# Substitutions in a minibinder against a peptidyl-prolyl cis-trans isomerase

The surface covered by the binder is a groove on a eukaryotic peptidyl-prolyl cis-trans isomerase, lined with nonpolar side chains and bordered by polar loops and a short helix. The binder is a 63-residue helical protein whose C-terminal tail lies in the groove while its first and third helices rest on the rim. All structures and binding effects described here are computed and have yet to be confirmed by experiment.

Target sequence: MSQGNVVLETTLGNITLELYWNETPRTCKNFYELSKRGYYNNVKFHRIIHDFMIQGGDPTGTGRGGESIYGGKFEDEITSLKHTGAGILSMANSGPNTNGSQFFITLAPTPHLDKKHTVFGRVSRGMNVVKNMGQVATDGKDQPLDNIMILKAYVE

Starting binder sequence: SEEEAYEFVVRQAEKLAKPEHKEVIEKLWELYKEKKYEEVYNLAMELYQKVLSEEEGGTFVLA

Structure prediction before any mutation:
């Protein structure tokens, strides 16, 4: 059974994400299937903090939305994987075991997030696109002034 | 470093806080200076839930 990568075609270019299926199978399945279903299509990166991370995956664009394929929130998959550098793919949440559809990609090491967010992949191609996203102008609530959109997410 | 990461957490909280949160920010700096990082994380998480996701506990990554 093939367990592939996800590509995000964004307004700033393409990002290819390698998923850690062996370590975090439930989280990877959620992200992969949401991508395959078009759930992330036309979804913006609604929160970008310079030198920290870029966050997206909420179809409402508000930071309050997004659901998993499991019909709600699902449990963390905390492993030995850590937020060791830029390009780490991890799940956003609102406390323990509250994963939905929102995710972030790190721009730097973020050790304060270790064991608090499920690390489930990494940027394998397009780190330059991610870096450029991390440098866009934002307002006082870290929202990009010009929308950064996932035009299409797909599996490969 | 861990020290740098938690200083960043407190600075982001300061940036996003409203005037009514002045006391919380002062407590965050006090906890940070005492190197009580788990308490910094927990208090900052509580503040973020109130400020960034006042609309019923939005989903976010603690800065």
């Amino acid at each position: 059974m093939s367990q592939g990568n996800v590509v995000l075609e964004t307004t700033l270019g393409n990002i290819t994400l390698e998923l850690y299926w062996n370590e975090t199978p439930r989280t990877c399945k959620n992200f992969y299937e949401l991508s395959k279903r078009g759930y992330y299509n036309n979804v913006k990166f609604h929160r970008i903090i310079h030198d920290f991370m870029i966050q997206g995956g909420d179809p409402t664009g508000t930071g309050r939305g997004g659901e998993s394929i499991y019909g709600g929130k699902f449990e963390d998959e905390i492993t030995s994987l850590k937020h060791t550098g830029a390009g780490i793919l991890s799940m956003a949440n609102s406390g323990p075991n509250t994963n939905g559809s929102q995710f972030f990609i790190t721009l730097a090491p973020t050790p304060h997030l270790d064991k608090k967010h499920t690390v489930f992949g990494r940027v394998s191609r397009g780190m330059n696109v991610v870096k450029n996203m991390g440098q866009v102008a934002t307002d006082g609530k870290d929202q990009p002034l010009d929308n950064i959109m996932i035009l299409k997410a797909y599996v490969e | 470093s861990e020290e740098e990461a938690y200083e960043f957490v407190v600075r982001q909280a300061e940036k996003l806080a409203k005037p009514e949160h002045k006391e919380v920010i002062e407590k965050l700096w006090e906890l940070y200076k005492e190197k009580k990082y788990e308490e910094v994380y927990n208090l900052a998480m509580e503040l973020y839930q109130k400020v960034l996701s006042e609309e019923e506990g939005g989903t976010f990554v603690l800065a």

Substitutions always refer to the binder. Each trial is built on and compared with the best design so far, called the reference, which at first is the starting binder.

## 1. E55K/V61Q

The E55K/V61Q variant is predicted to bind less tightly than the reference. In the reference, tail residue V61 packs against the target's F52, M53, A92, F104 and L113, and its backbone hydrogen-bonds to target R47. Binder E55, earlier in the tail, has no lasting contact. The variant cannot be placed reliably, so its new contacts are unknown. A polar amide is plausibly a poor match for this nonpolar pocket, although the charge reversal at position 55 may also contribute.

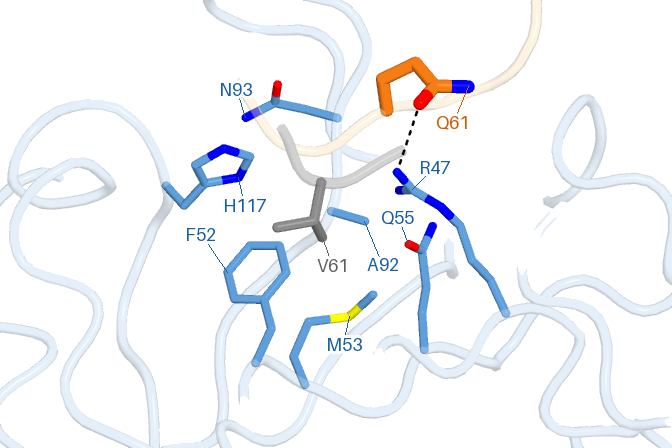
V61Q near target R47, F52, M53 and A92, with the old side chain in gray, the new one in orange and target residues in blue. Only one of the repeated predictions is pictured each time, with dashes for its possible hydrogen bonds; the text goes by what most predictions agree on, which may be fewer bonds.

## 2. K15Y/F60W

With K15Y/F60W, the modelled association seems to deteriorate. K15, in binder helix 1, forms a salt bridge with target D142, which tyrosine cannot maintain. Tail residue F60 pairs with target N93 through a backbone-to-backbone hydrogen bond that the bulkier tryptophan might disturb. No dependable structure of the complex emerges to distinguish these possibilities.

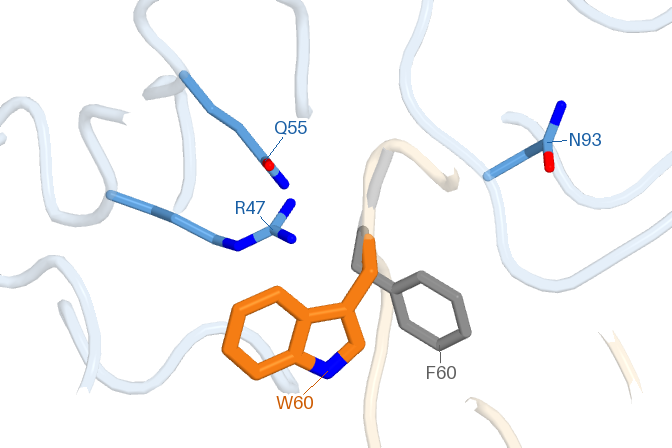
F60W beside target R47, Q55 and N93.

## 3. E55Y/A63S

For E55Y/A63S, binding is expected to fall. Neither original residue does much at the interface: binder E55 has no stable partner, and the terminal A63 only grazes target R47, I49, F52 and H112. The variant's position on the target is uncertain, and these sparse contacts do not account for the loss.

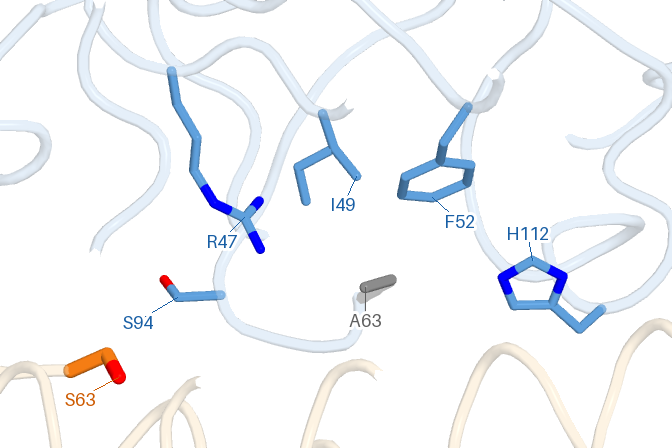
A63S, overlaid on the reference pose, with target R47, I49, F52 and H112.

## 4. K15A/E55W

Engineered into the reference, K15A/E55W loosens predicted binding and leaves the docking unresolved. Alanine removes the charge that pairs binder K15 with target D142, while tryptophan puts a large ring at a tail position with no established contact. As in trial 2, the missing salt bridge is a possible cause, but a second substitution again prevents a firm assignment.

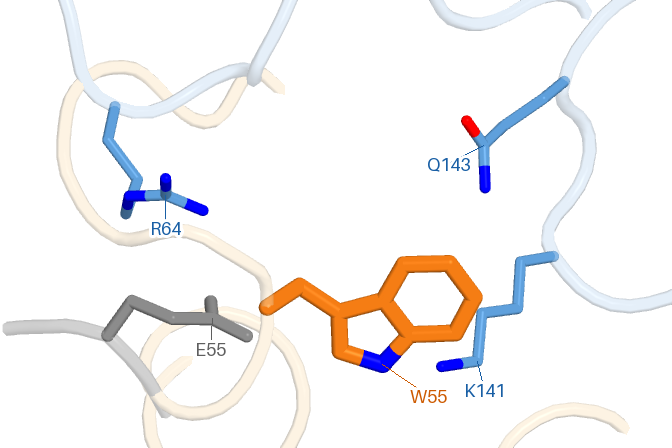
E55W, overlaid on the reference pose, with target R64, K141 and Q143.

## 5. Y41W/A63Q

The Y41W/A63Q variant shows poorer computed binding. Y41, in binder helix 3, packs against target K116, which also forms a salt bridge with binder E38. Tryptophan enlarges the ring at this site, and glutamine lengthens the lightly contacting terminal residue. Crowding at either position is conceivable, though the modelled complex is too uncertain to show it.

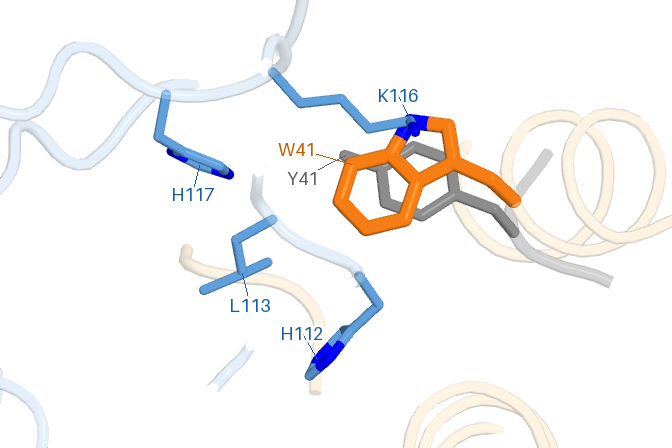
Y41W near target H112, L113, K116 and H117.

## 6. Q49R/A63S

The Q49R/A63S variant is predicted to hold the target more weakly than the reference does. The side chain of Q49, in binder helix 3, hydrogen-bonds to the backbone of target S94, and the longer, charged arginine may not reproduce that geometry. No reliable binding arrangement is found. A63S also appears in trial 3, making it a shared suspect, although it is tested alone in neither.

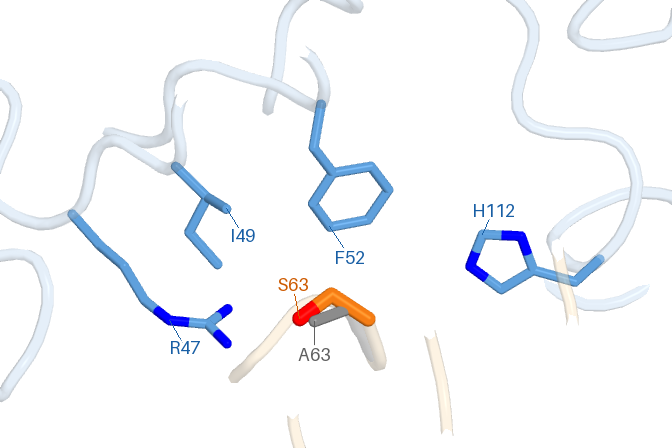
A63S beside target R47, I49, F52 and H112.

## 7. Q12I/E55Q

With Q12I/E55Q, the computed association appears to weaken. Q12, in binder helix 1, makes only glancing contact with target I49 and D142. Isoleucine could suit the former but offers nothing to the latter's carboxylate, and E55Q removes a charge from the tail. The variant has no well-defined placement, so the cause remains open. The starting binder is still the reference.

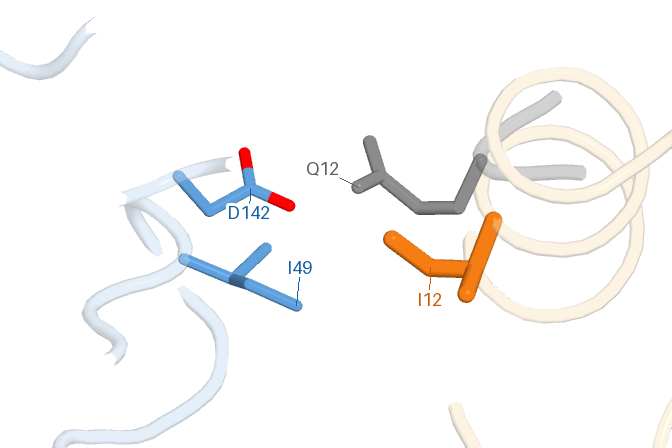
Q12I facing target I49 and D142.

## 8. T59D/A63G

For T59D/A63G, the model expects binding to rise. Binder D59 retains the threonine's backbone hydrogen bonds to target Q55 and to the backbone of target G63, along with its packing on target A92, N93 and Q102. Its carboxylate adds a salt bridge to target K73.

At the binder's terminus, glycine replaces the alanine's marginal contacts with a backbone hydrogen bond to target R47. Losing the methyl group may let the chain end turn toward that arginine. Either substitution could supply the gain, and both are carried forward into the new reference.

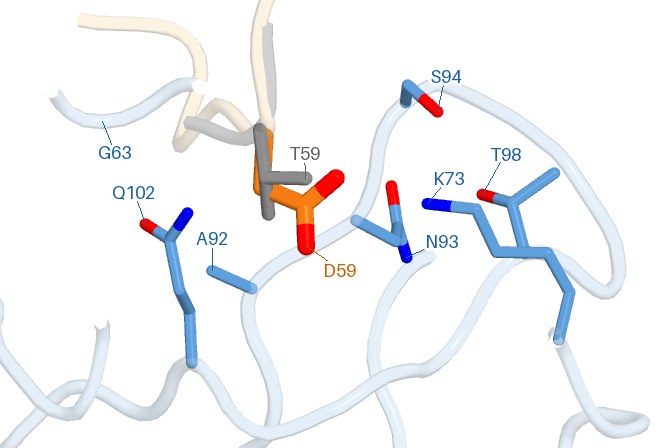
T59D among target G63, K73, A92, N93 and Q102.

## 9. M45I

Introduced into the reference, M45I greatly loosens predicted binding, and no credible docking remains. M45 lies in binder helix 3 and has no persistent contact with the target, so direct contacts do not explain the result. Replacing a flexible methionine with a β-branched isoleucine may strain the helix or its local packing.

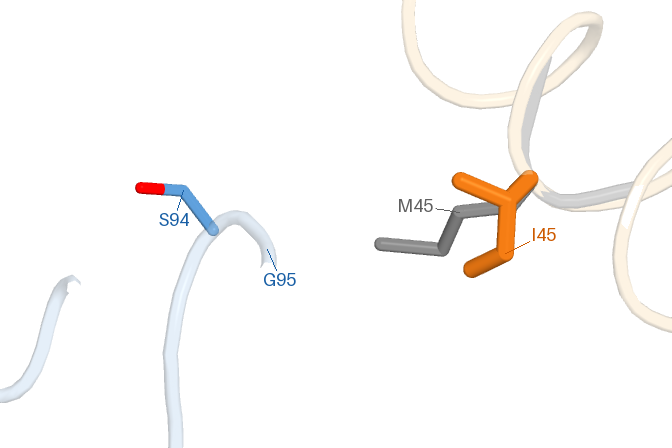
M45I, overlaid on the reference pose, near target S94 and G95.

## 10. Q12R/Y32L

The Q12R/Y32L variant shows better predicted binding. Where the glutamine only brushes the rim, binder R12 packs on target I49 and forms a salt bridge with target D142. Arginine seems suited to this site because it combines an aliphatic stem with a charged tip, although it also approaches the like charge of target R47. Position 32, in binder helix 2, makes no regular target contact as either tyrosine or leucine.

The salt bridges from binder K15 to target D142 and from binder D59 to target K73 both disappear, so neither seems indispensable. The contacts point to R12 as the source of the gain, but an indirect effect of L32 cannot be excluded. Both substitutions join the reference.

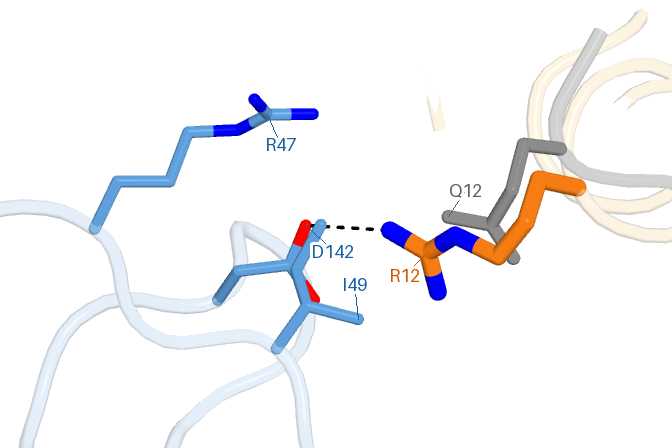
Q12R with target R47, I49 and D142.

## 11. G63M

The G63M variant is predicted to bind far less tightly than the reference. The binder's terminal glycine hydrogen-bonds through its backbone to target R47, whereas the methionine variant yields no trustworthy complex. This single substitution suggests that a long side chain is incompatible with the way the chain end sits, in keeping with the serine and glutamine variants of trials 3, 5 and 6.

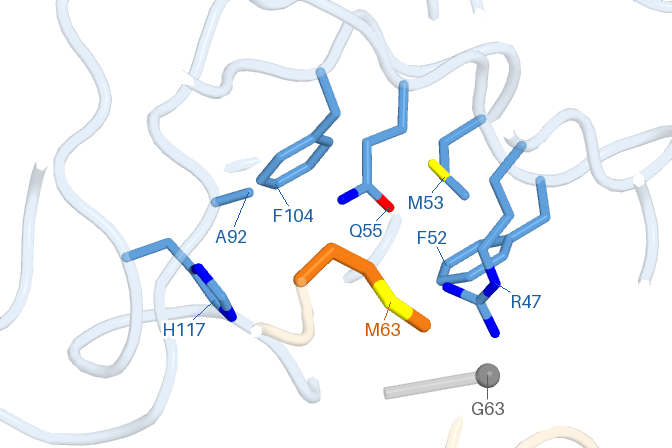
G63M, overlaid on the reference pose, with target R47, F52, M53 and F104.

## 12. V61G

With V61G, the modelled association seems to deteriorate sharply, and the binder no longer settles in a clear position. Glycine could in principle keep the backbone hydrogen bond to target R47, but it has no side chain to pack against target F52, M53, A92, F104 and L113. An empty pocket and a more flexible tail are the likely penalties. Together with trial 1, this supports a need for nonpolar filling here.

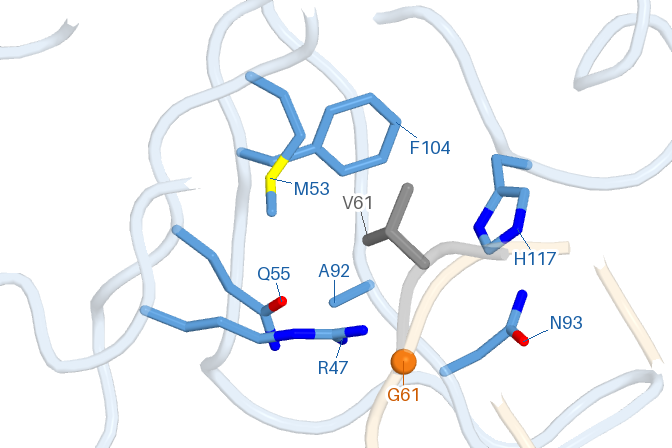
V61G among target R47, M53, A92 and F104.

## 13. E2Y/A5N

For E2Y/A5N, binding is expected to fall. Both positions lie near the start of binder helix 1. Y2 packs on target P111, which the glutamate scarcely reaches, and N5 keeps the alanine's packing on target P111 and H112 while adding a hydrogen bond to H112. Farther along the helix, however, binder F8 loses contact with target I49. The larger residues may displace the helix enough to outweigh their local gains, and the reference is retained.

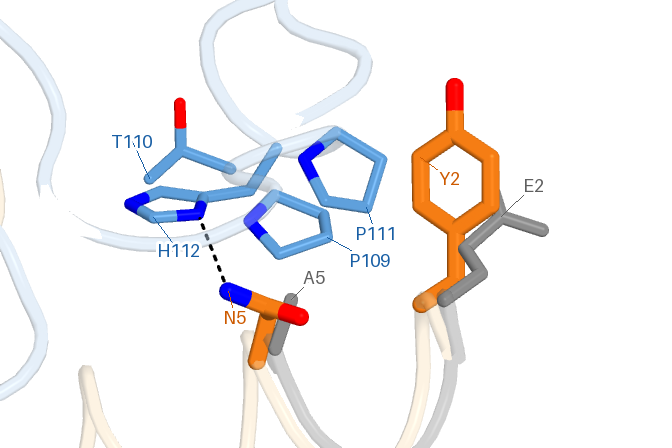
E2Y/A5N beside target P109, T110, P111 and H112.

## 14. E56Y/G63A

Built into the reference, E56Y/G63A loosens predicted binding by a large margin. The binder's pose shifts, and its terminal alanine gives up the glycine's hydrogen bond to target R47 to pack on target M53 and F104, within the pocket that V61 fills in the reference. Binder Y56 packs on target K141 and hydrogen-bonds through its backbone to target R64, residues the glutamate only skims.

Binder G57 and F60 gain backbone hydrogen bonds to target R64 and S94, respectively, and F60 packs on target G63. Meanwhile, binder D59 loses its hydrogen bonds to target Q55 and G63 and its packing on target A92. The new contacts apparently fail to compensate for this loss. Since the starting binder carries A63 with those bonds intact, the shift cannot be assigned to alanine alone.

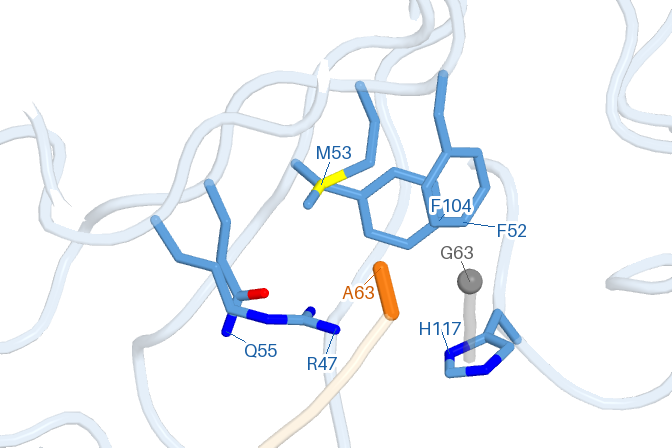
G63A, with the reference binder overlaid on the variant's pose, near target R47, F52, M53 and F104.

## 15. L16R

The L16R variant shows better computed binding and becomes the reference. The leucine, in binder helix 1, has no sustained target contact, and the arginine comes close to target R47, a pairing that would ordinarily be repulsive. Elsewhere, the backbone of binder E56 gains a hydrogen bond to target R64. The improvement belongs to this one substitution, but its own contacts do not explain it, and a small adjustment of the tail is only a possibility.

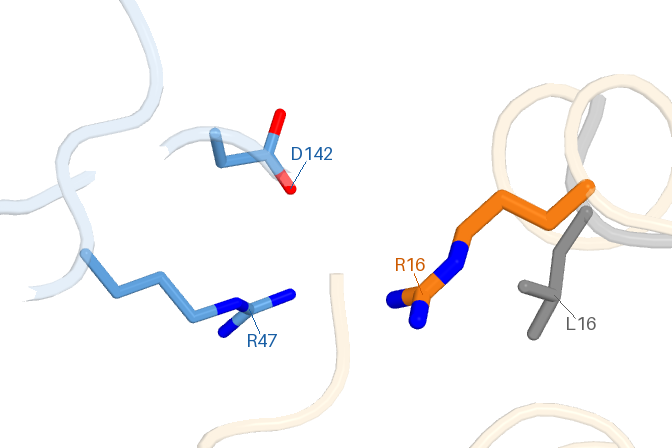
L16R near target R47 and D142.

## 16. V61M/L62Q

The V61M/L62Q variant is predicted to bind much more weakly than the reference, with no convincing placement on the target. Methionine remains nonpolar but is longer than the valine that fits against target F52, M53, A92, F104 and L113. Glutamine replaces binder L62, whose backbone hydrogen-bonds to target H112. An overfilled pocket or an altered tail conformation could be responsible, and the two effects cannot be separated.

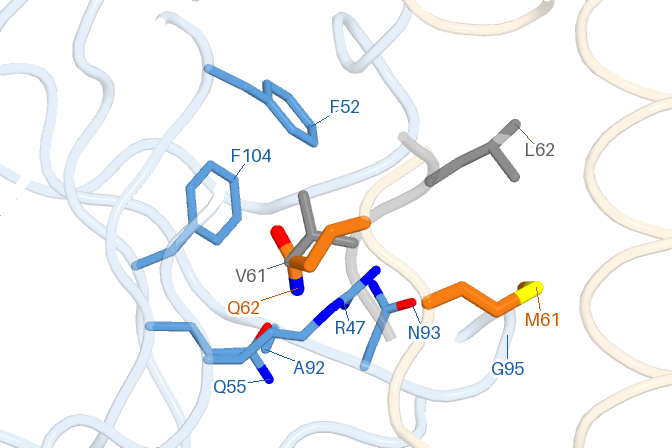
V61M/L62Q with target R47, F52, A92, N93 and F104.

## The best design and the preferences of the target

The best design is the reference from trial 15. It carries Q12R/L16R/Y32L/T59D/A63G and has a confidently modelled interface, with predicted binding far better than that of the starting binder.

Final binder sequence: SEEEAYEFVVRRAEKRAKPEHKEVIEKLWELLKEKKYEEVYNLAMELYQKVLSEEEGGDFVLG

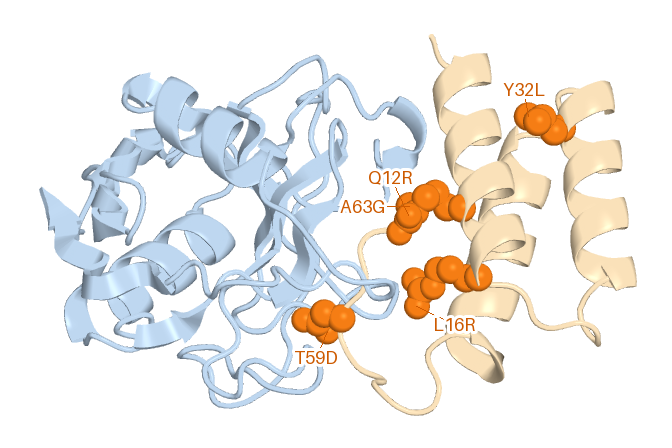
The whole final complex, with the target in pale blue, the binder in pale orange and the side chains that differ from the start as orange spheres.

The predictions favor a tail that lays its backbone along the groove, with binder positions 59 to 63 hydrogen-bonding to target Q55, G63, N93, R47 and H112. They favor a compact nonpolar side chain at 61, where no variant matches valine, and glycine at the terminus. Aspartate is accommodated at 59, though its separate contribution is unknown.

On the rim, the favored design sets binder A5, Y6 and V9 against target H112, binder F8 against target F52, and binder E38 and Y41 against target K116. Arginine at 12 serves both target I49 and D142, while arginine at 16 and methionine at 45 are preferred for less evident reasons. The predictions argue against emptying the central pocket, adding bulk at the terminus or placing isoleucine at 45, and they caution against gaining peripheral contacts at the expense of the tail's backbone hydrogen bonds.